Engineer: The binder covers a largely hydrophobic stretch of strands and adjoining loops on an ATP/GTP-binding protein from Pseudonocardia.

The target's sequence is: MWLWIDGGPAAAGPISVTATAGAASVTATAHLSEVEWAMGPPGGTVQCSGPGTPWTGQEGPSPDCGYTYLQRSLPVRTAGAGRWTITATSVWTVTWSGASNGGPVTGEQVVRVPNQTTLAVDEVQVLVGGDGS

The starting minibinder, 79 residues long, is: NIAAFAVKLDKDLTKQRKKLLSKIAEEIYESFKKQYEEKKRRFRRRGGGSREERRELEEELREIEELPEEFRKKLLKLL

Computed backbone of the complex, before any changes:
């Protein structure tokens, strides 16, 4: 499966903002450090270094962010819903520097932005081995 | 199987982002406020200074108190 975040420039960064109030000013810069995907199944997590590549009908696996389900979204596994809950958490690193008449100021913070959807998985990929089981 | 996952930013999903952005704005404010309070303490130890120096100190406080809201407004438009 191809995993990606739709949202244009806001999904990818980097983003820079300057705020000013008189002699006080600060510039903050945010960059996307990773996207953490929880696909539903226990241990079904993927960490991607970017927002992923949008799927438009390409063949083969994602070049940068993908996951393969090994378990269907049976009601017994999904609290009766029949759908996996998928959480994509964008992990932003925000740094700032600024100044006032009191002198310079700097800092850093990690900001986590979660988003959710659901997916019904009715078929899974079967791996064909030579062991004949 | 190939499946697409699209994440849209909407009003309901941005509530958590607003809380996180407000936390960052508070930390920026606290950094400026800490410097201001030390400057204010040094000013009081010197016996208060001139009327112009007092006015500048009051103006500095007003400016750093306005900065978090200006920051939130601009950053929220981008995230």
């Amino acid at each position: 499966m191809w995993l990606w975040i739709d949202g244009g420039p806001a999904a990818a960064g980097p983003i820079s903002v300057t705020a000013t109030a008189g002699a006080a000013s600060v510039t903050a810069t945010a960059h996307l450090s990773e996207v953490e995907w929880a696909m539903g199944p226990p241990g079904g997590t993927v960490q991607c270094s970017g927002p992923g590549t949008p799927w438009t009908g390409q063949e083969g696996p994602s070049p940068d962010c993908g996951y393969t389900y090994l378990q269907r979204s049976l009601p017994v596994r999904t609290a009766g819903a029949g759908r996996w809950t998928i959480t994509a958490t964008s992990v932003w690193t925000v740094t700032w520097s600024g100044a006032s008449n009191g002198g310079p100021v700097t800092g850093e913070q990690v900001v986590r932005v979660p988003n959710q959807t659901t997916l019904a998985v009715d078929e899974v990929q079967v791996l064909v081995g030579g062991d004949g089981s | 199987n190939i499946a697409a996952f699209a994440v849209k930013l909407d009003k309901d999903l941005t509530k958590q982002r607003k809380k996180l952005l407000s936390k960052i704005a508070e930390e920026i404010y606290e950094s400026f406020k800490k410097q201001y309070e030390e400057k204010k303490r040094r000013f009081r130890r010197r016996g208060g200074g001139s009327r112009e120096e007092r006015r500048e100190l009051e103006e500095e406080l007003r400016e750093i108190e306005e900065l978090p809201e200006e920051f939130r407004k601009k950053l929220l438009k981008l995230l």

How do they meet?

Analyst: Two binder helices lie across target residues including Ala19, Val26, Trp96 and Val111, while the binder's N-terminal loop reaches target Trp4, Trp37 and Ile86. All structures and binding effects here are computed and await experimental confirmation.

Engineer: Each step modifies the best design so far and is compared with it. Are p.Ile2Asn, p.Phe5Leu and p.Glu66Ala likely to harm binding?

Analyst: No, they are likely beneficial, and they carry forward. Binder Leu5 gives up target Trp37 but keeps Ile86 and Thr117, adds Met1 and Leu3, and forms backbone hydrogen bonds with Trp2 and Trp4. Binder Asn2 bonds to target Gly60's backbone. Together these may anchor the loop.

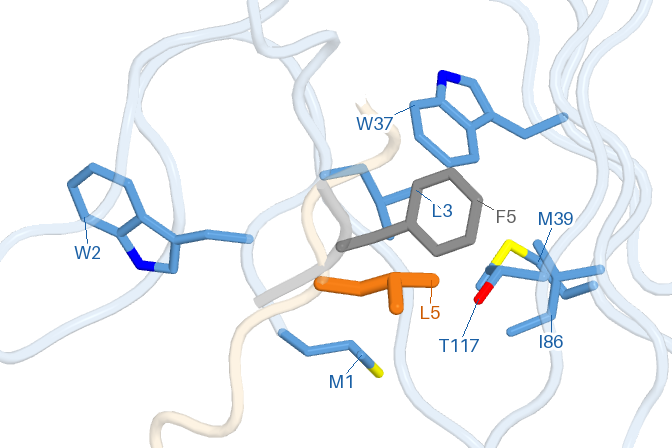
Binder p.Phe5Leu, old side chain gray and new orange, with target residues including Leu3, Trp37 and Ile86 in blue. These views use one predicted model apiece and draw its polar contacts as dashes; the description keeps to bonds found in a majority of the models.

Engineer: Would you expect p.Ala3Asn, p.Ala4Leu, p.Lys8Tyr and p.Glu63Val to help the binder engage?

Analyst: No, they should hinder it greatly, and no reliable placement emerges. Binder Glu63 ordinarily hydrogen-bonds to target Ala23's backbone. Valine's side chain cannot, though the three loop substitutions may also contribute.

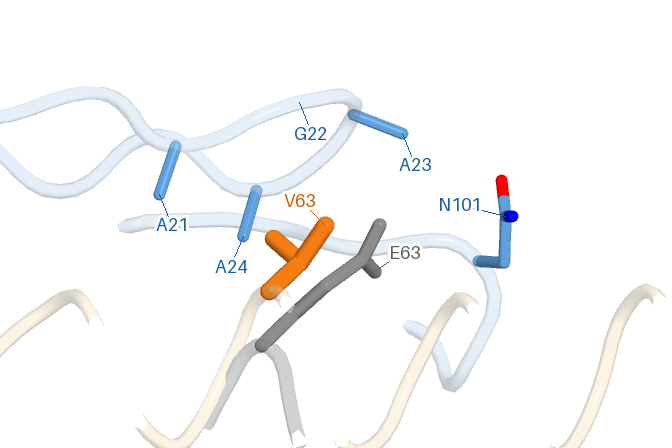
Binder p.Glu63Val beside target Ala21, Gly22 and Ala23.

Engineer: Do p.Ala6Gly, p.Ile28Val and p.Gln35Ser give better affinity than the best design so far?

Analyst: No, predicted affinity is poorer. Glycine removes the methyl group resting on target Trp4, and the short serine loses glutamine's hydrogen bonds to target Ser100 and Pro104. Valine still meets target Val26 and Trp96. Their separate costs are unknown.

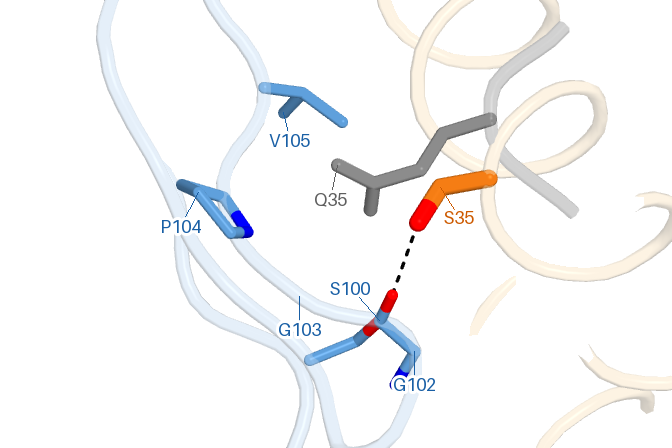
Binder p.Gln35Ser near target Ser100, Pro104 and Val105.

Engineer: Are p.Leu20Lys, p.Glu70Lys and p.Phe71Lys likely to be harmful?

Analyst: Yes, likely very harmful, leaving the binder's position uncertain. Binder Leu20 otherwise covers target Val111 and Val113, and binder Phe71 covers target Val17, Ala19 and Ala28. Burying charged lysines against these nonpolar patches is probably costly.

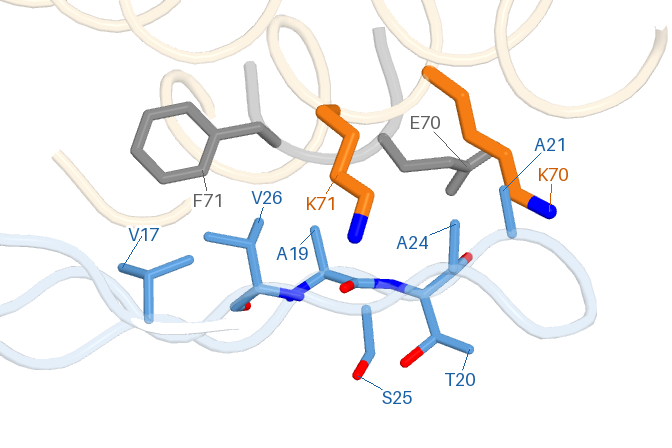
Binder p.Phe71Lys and p.Glu70Lys, overlaid on the earlier pose, near target Val17, Ala19 and Thr20.

Engineer: Should p.Leu9Pro, p.Ile28Tyr and p.Phe71Leu help engagement?

Analyst: No, they should hinder it severely. Proline and tyrosine keep their predecessors' partners, and leucine trades target Ala28 for Val26, so contacts explain little. Proline may constrain the loop, or tyrosine crowd the interface.

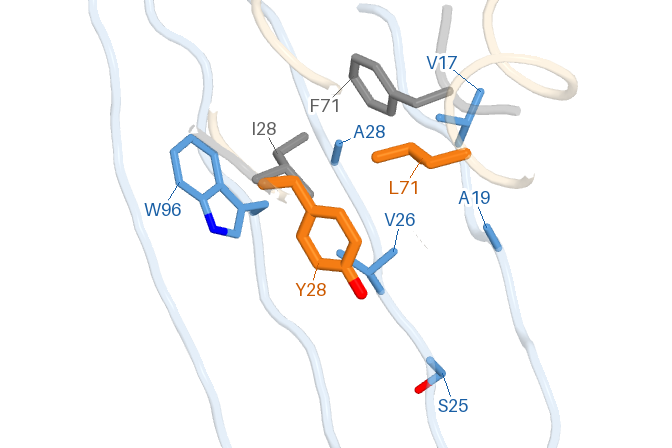
Binder p.Phe71Leu and p.Ile28Tyr with target Val17, Val26 and Trp96.

Engineer: Do p.Leu5Ile, p.Glu60Val and p.Glu63Lys improve affinity?

Analyst: No, computed affinity is far poorer, with no dependable bound structure. The two glutamates being replaced hydrogen-bond to the target backbone at Gly102 and Ala23. Neither new side chain can accept such bonds, which may unmoor the second helix.

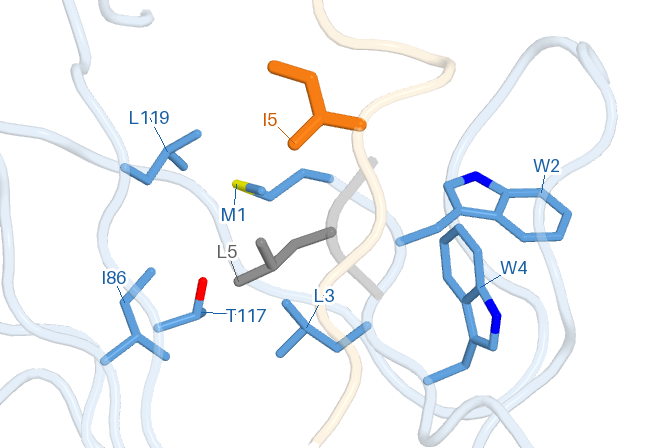
Binder p.Leu5Ile, overlaid on the earlier pose, near target Leu3, Ile86 and Thr117.

Engineer: Are p.Val7Gln, p.Ser22Glu and p.Glu63Asp likely to hurt binding?

Analyst: No, they are likely neutral, and are not kept. Glutamine loses valine's contacts, including target Trp37, but binder Leu9 picks up that ring, perhaps compensating. Aspartate preserves the bond to target Ala23, and binder position 22 stays off the interface.

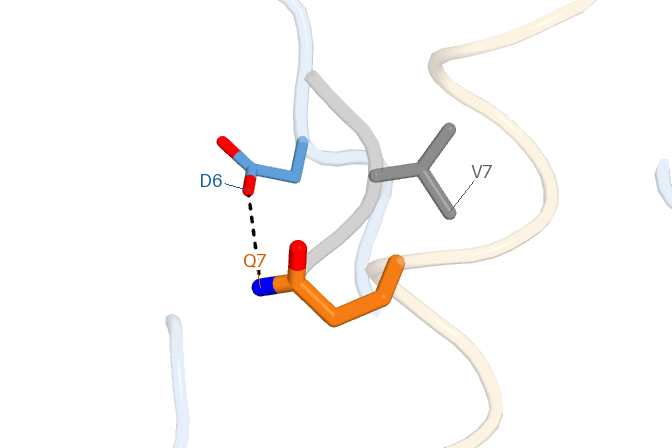
Binder p.Val7Gln near target Asp6, with the old binder overlaid on the new pose.

Engineer: Would you expect p.Ala3Arg, p.Ile64Phe and p.Glu70Tyr to help?

Analyst: No, they should strongly hinder engagement. Binder position 3 loses its backbone bond with target Trp2, and both new aromatic rings merely graze the target, like the residues they replace. Binder Phe32 also leaves target Gly98 and Ala99, suggesting that added bulk disturbs the fit.

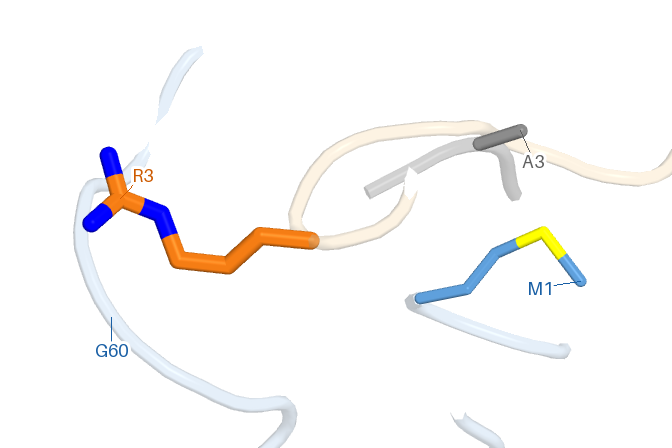
Binder p.Ala3Arg near target Met1 and Gly60, with the old binder superimposed.

Engineer: Do p.Ala3Arg, p.Leu5Val, p.Ala66Ser and p.Leu78His give better affinity?

Analyst: No, modelled affinity is poorer. Here arginine keeps the backbone bond with target Trp2, so it need not break that pairing. The smaller valine loses target Thr117, and binder Glu60 loses its bond to target Gly102; either could matter. Serine and histidine retain the earlier contacts.

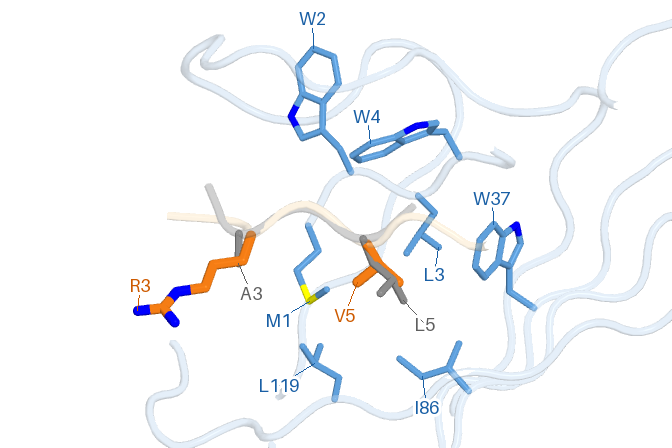
Binder p.Leu5Val and p.Ala3Arg with target Trp2, Leu3 and Ile86.

Engineer: Are p.Ala4Gly, p.Val7Ser, p.Glu27Ile and p.Glu63Asp likely to be harmful?

Analyst: No, they are likely beneficial, and all are kept. Glycine and serine loosen their local contacts, while binder Leu9 gains target Trp37 and Ala88. Isoleucine meets target Trp96 and Gln109 as glutamate does, but a nonpolar side chain plausibly suits the tryptophan better. Aspartate holds the bond to target Ala23.

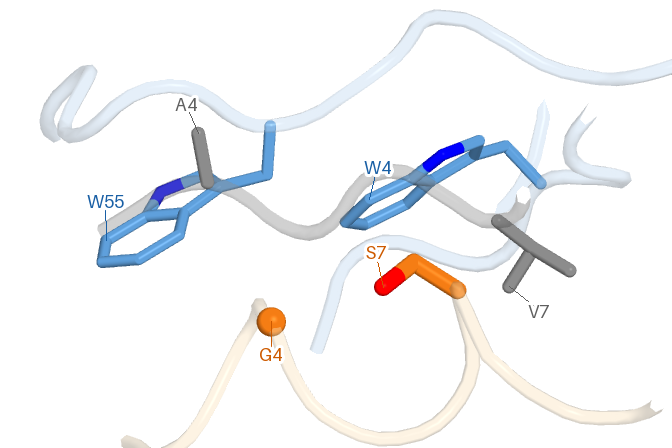
Binder p.Val7Ser and p.Ala4Gly near target Trp4 and Trp55, with the old binder superimposed.

Engineer: Would you expect p.Gln35Ser, p.Lys39His and p.Leu75Glu to aid engagement?

Analyst: Yes, they should help, and this becomes the best design so far. Serine loses the bond to target Pro104 and glutamate eases off target Val17, but histidine settles against target Gly102. Binder Lys19, Leu21 and Lys23 gain target Asn115, Val17 and Val113, respectively, so the benefit may come from a broader resettling.

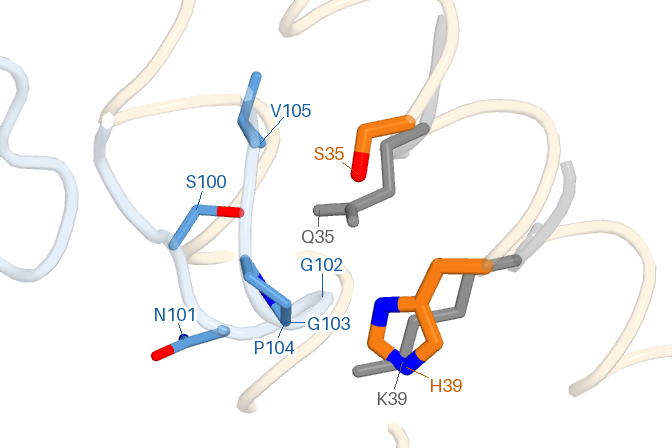
Binder p.Gln35Ser and p.Lys39His along target Ser100 through Val105.

Engineer: Do p.Ala6Gly, p.Asp12Arg and p.Lys33Phe improve on that affinity?

Analyst: No, expected affinity is poorer. Glycine gives up alanine's packing against target Trp2 and Trp4, arginine only brushes the target, and phenylalanine finds no lasting partner. Both steps containing p.Ala6Gly fare worse, which suggests, without proving, that the methyl group matters.

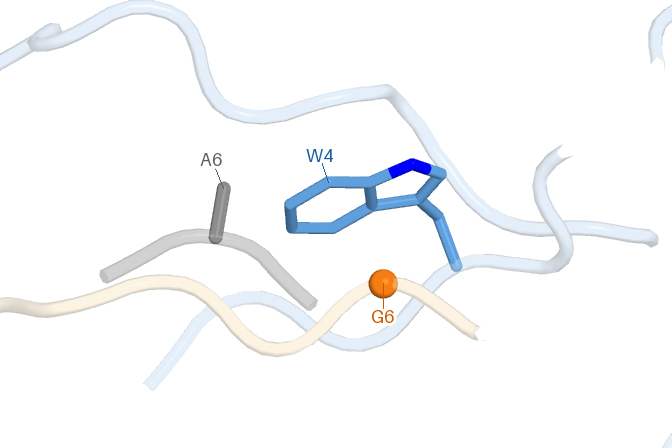
Binder p.Ala6Gly beside target Trp4, with the old binder superimposed.

Engineer: Are p.Ser7Asn, p.Arg42Asn, p.Glu56Gln and p.Leu67Lys likely to harm binding?

Analyst: Yes, likely severely, and the binder shifts. Lysine abandons leucine's place on target Ala19, Thr20 and Ala21, while glutamine loses the hold on target Asn101. Charge probably suits that small-residue patch poorly, though its effect is not isolated.

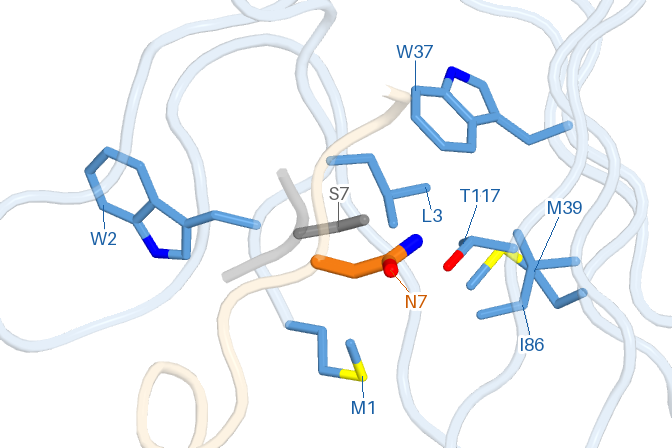
Binder p.Ser7Asn with target Trp2, Leu3 and Trp37.

Engineer: Should p.Ala3Leu, p.Leu5Phe, p.Lys77Ser and p.Leu78Lys help the binder engage?

Analyst: No, they should hinder it. Phenylalanine gains packing that includes target Trp37 and Ile86, but the binder's tail leaves target Pro9 and Gly13, and its bonding to target Ser16 rearranges. Binder Lys19 also loses target Asn115. The losses apparently outweigh the gains.

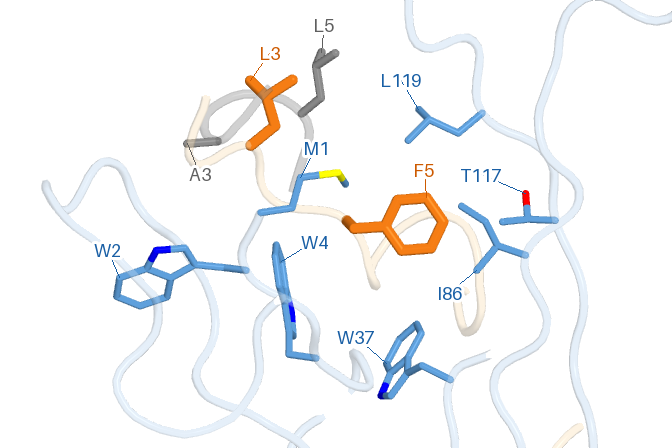
Binder p.Leu5Phe and p.Ala3Leu near target Trp2, Trp37 and Ile86, with the old binder superimposed.

Engineer: Do p.Ser7Asp, p.Lys8Ser, p.Ser22Glu and p.Lys23Ser give better affinity?

Analyst: No, predicted affinity is about equal, so they are left out. Binder Ser23 keeps target Val111 but loses the longer lysine's reach to Arg112 and Val113. Binder position 8 moves from target Trp4 to Thr117, and binder Leu5 gains hydrophobic packing, perhaps offsetting that loss.

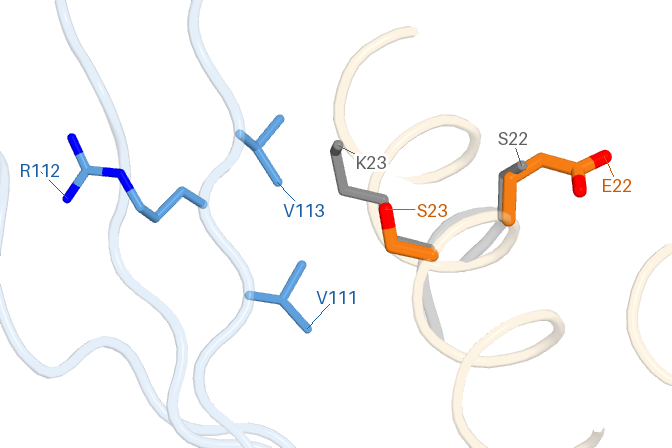
Binder p.Lys23Ser and p.Ser22Glu with target Val111, Arg112 and Val113.

Engineer: Are p.Ala3Ser, p.Asp10Leu and p.Ser31Val likely to be harmful?

Analyst: Yes, likely harmful. Leucine gains target Ala88 and Asn115, and valine adds target Val105, but serine's hydrogen bond to target Trp96 disappears. The binder shifts, and its Lys19, Leu21 and Lys23 lose contacts. Extra hydrophobic surface seems not to repay the disruption.

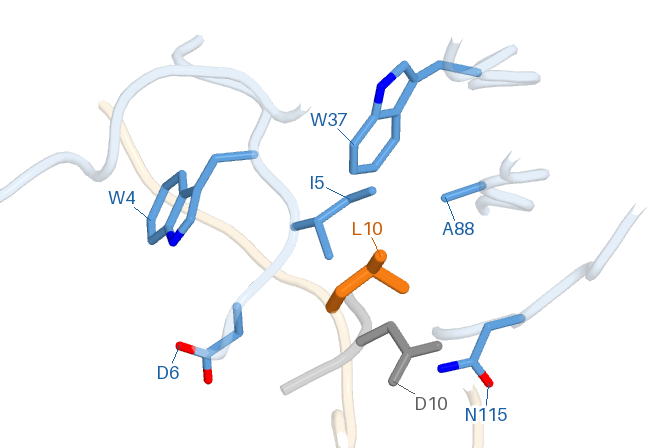
Binder p.Asp10Leu near target Asp6, Ala88 and Asn115.

Engineer: Which design comes out best overall?

Analyst: The one combining p.Ile2Asn, p.Ala4Gly, p.Phe5Leu, p.Val7Ser, p.Glu27Ile, p.Gln35Ser, p.Lys39His, p.Glu63Asp, p.Glu66Ala and p.Leu75Glu. Its predicted binding is far better than the starting design's, and its interface is modelled with confidence.

Its sequence is: NNAGLASKLDKDLTKQRKKLLSKIAEIIYESFKKSYEEHKRRFRRRGGGSREERRELEEELRDIEALPEEFRKKELKLL

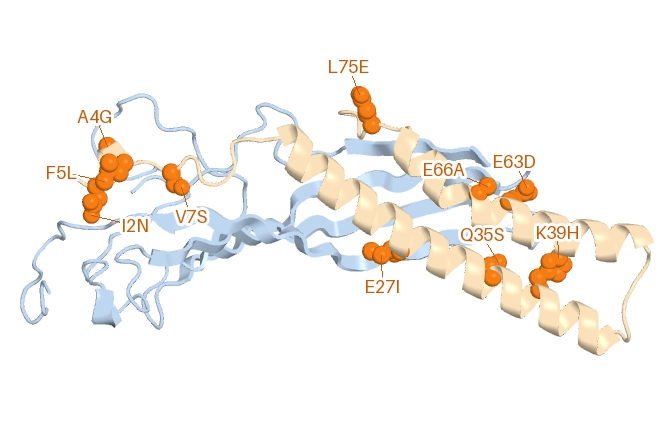
The final complex, target pale blue and binder pale orange, with side chains that differ from the start as orange spheres.

Engineer: What does this target want from a binder?

Analyst: The predictions favor a hydrophobic center with polar anchors around it, although grouped substitutions make each position's role an inference. On the binder's first helix, Leu20, Ile24, Ile27, Ile28 and Phe32 cover the target's valines and tryptophans. On the second, binder Leu67 and Phe71 cover the strand around target Ala19. In the binder's N-terminal loop, Ala6 and Leu9 supply nonpolar contact with target tryptophans.

For anchors, they favor hydrogen-bond acceptors at binder positions 60 and 63, with glutamate at 60 and either glutamate or aspartate at 63. Binder Ser31 bonding to target Trp96, and binder Lys19 to target Asn115, also look useful.

They argue against lysine at binder positions 20, 67 or 71, glycine at 6, and removing the acidic anchors. Added bulk or new packing is expected to help little when it displaces contacts the helices already make.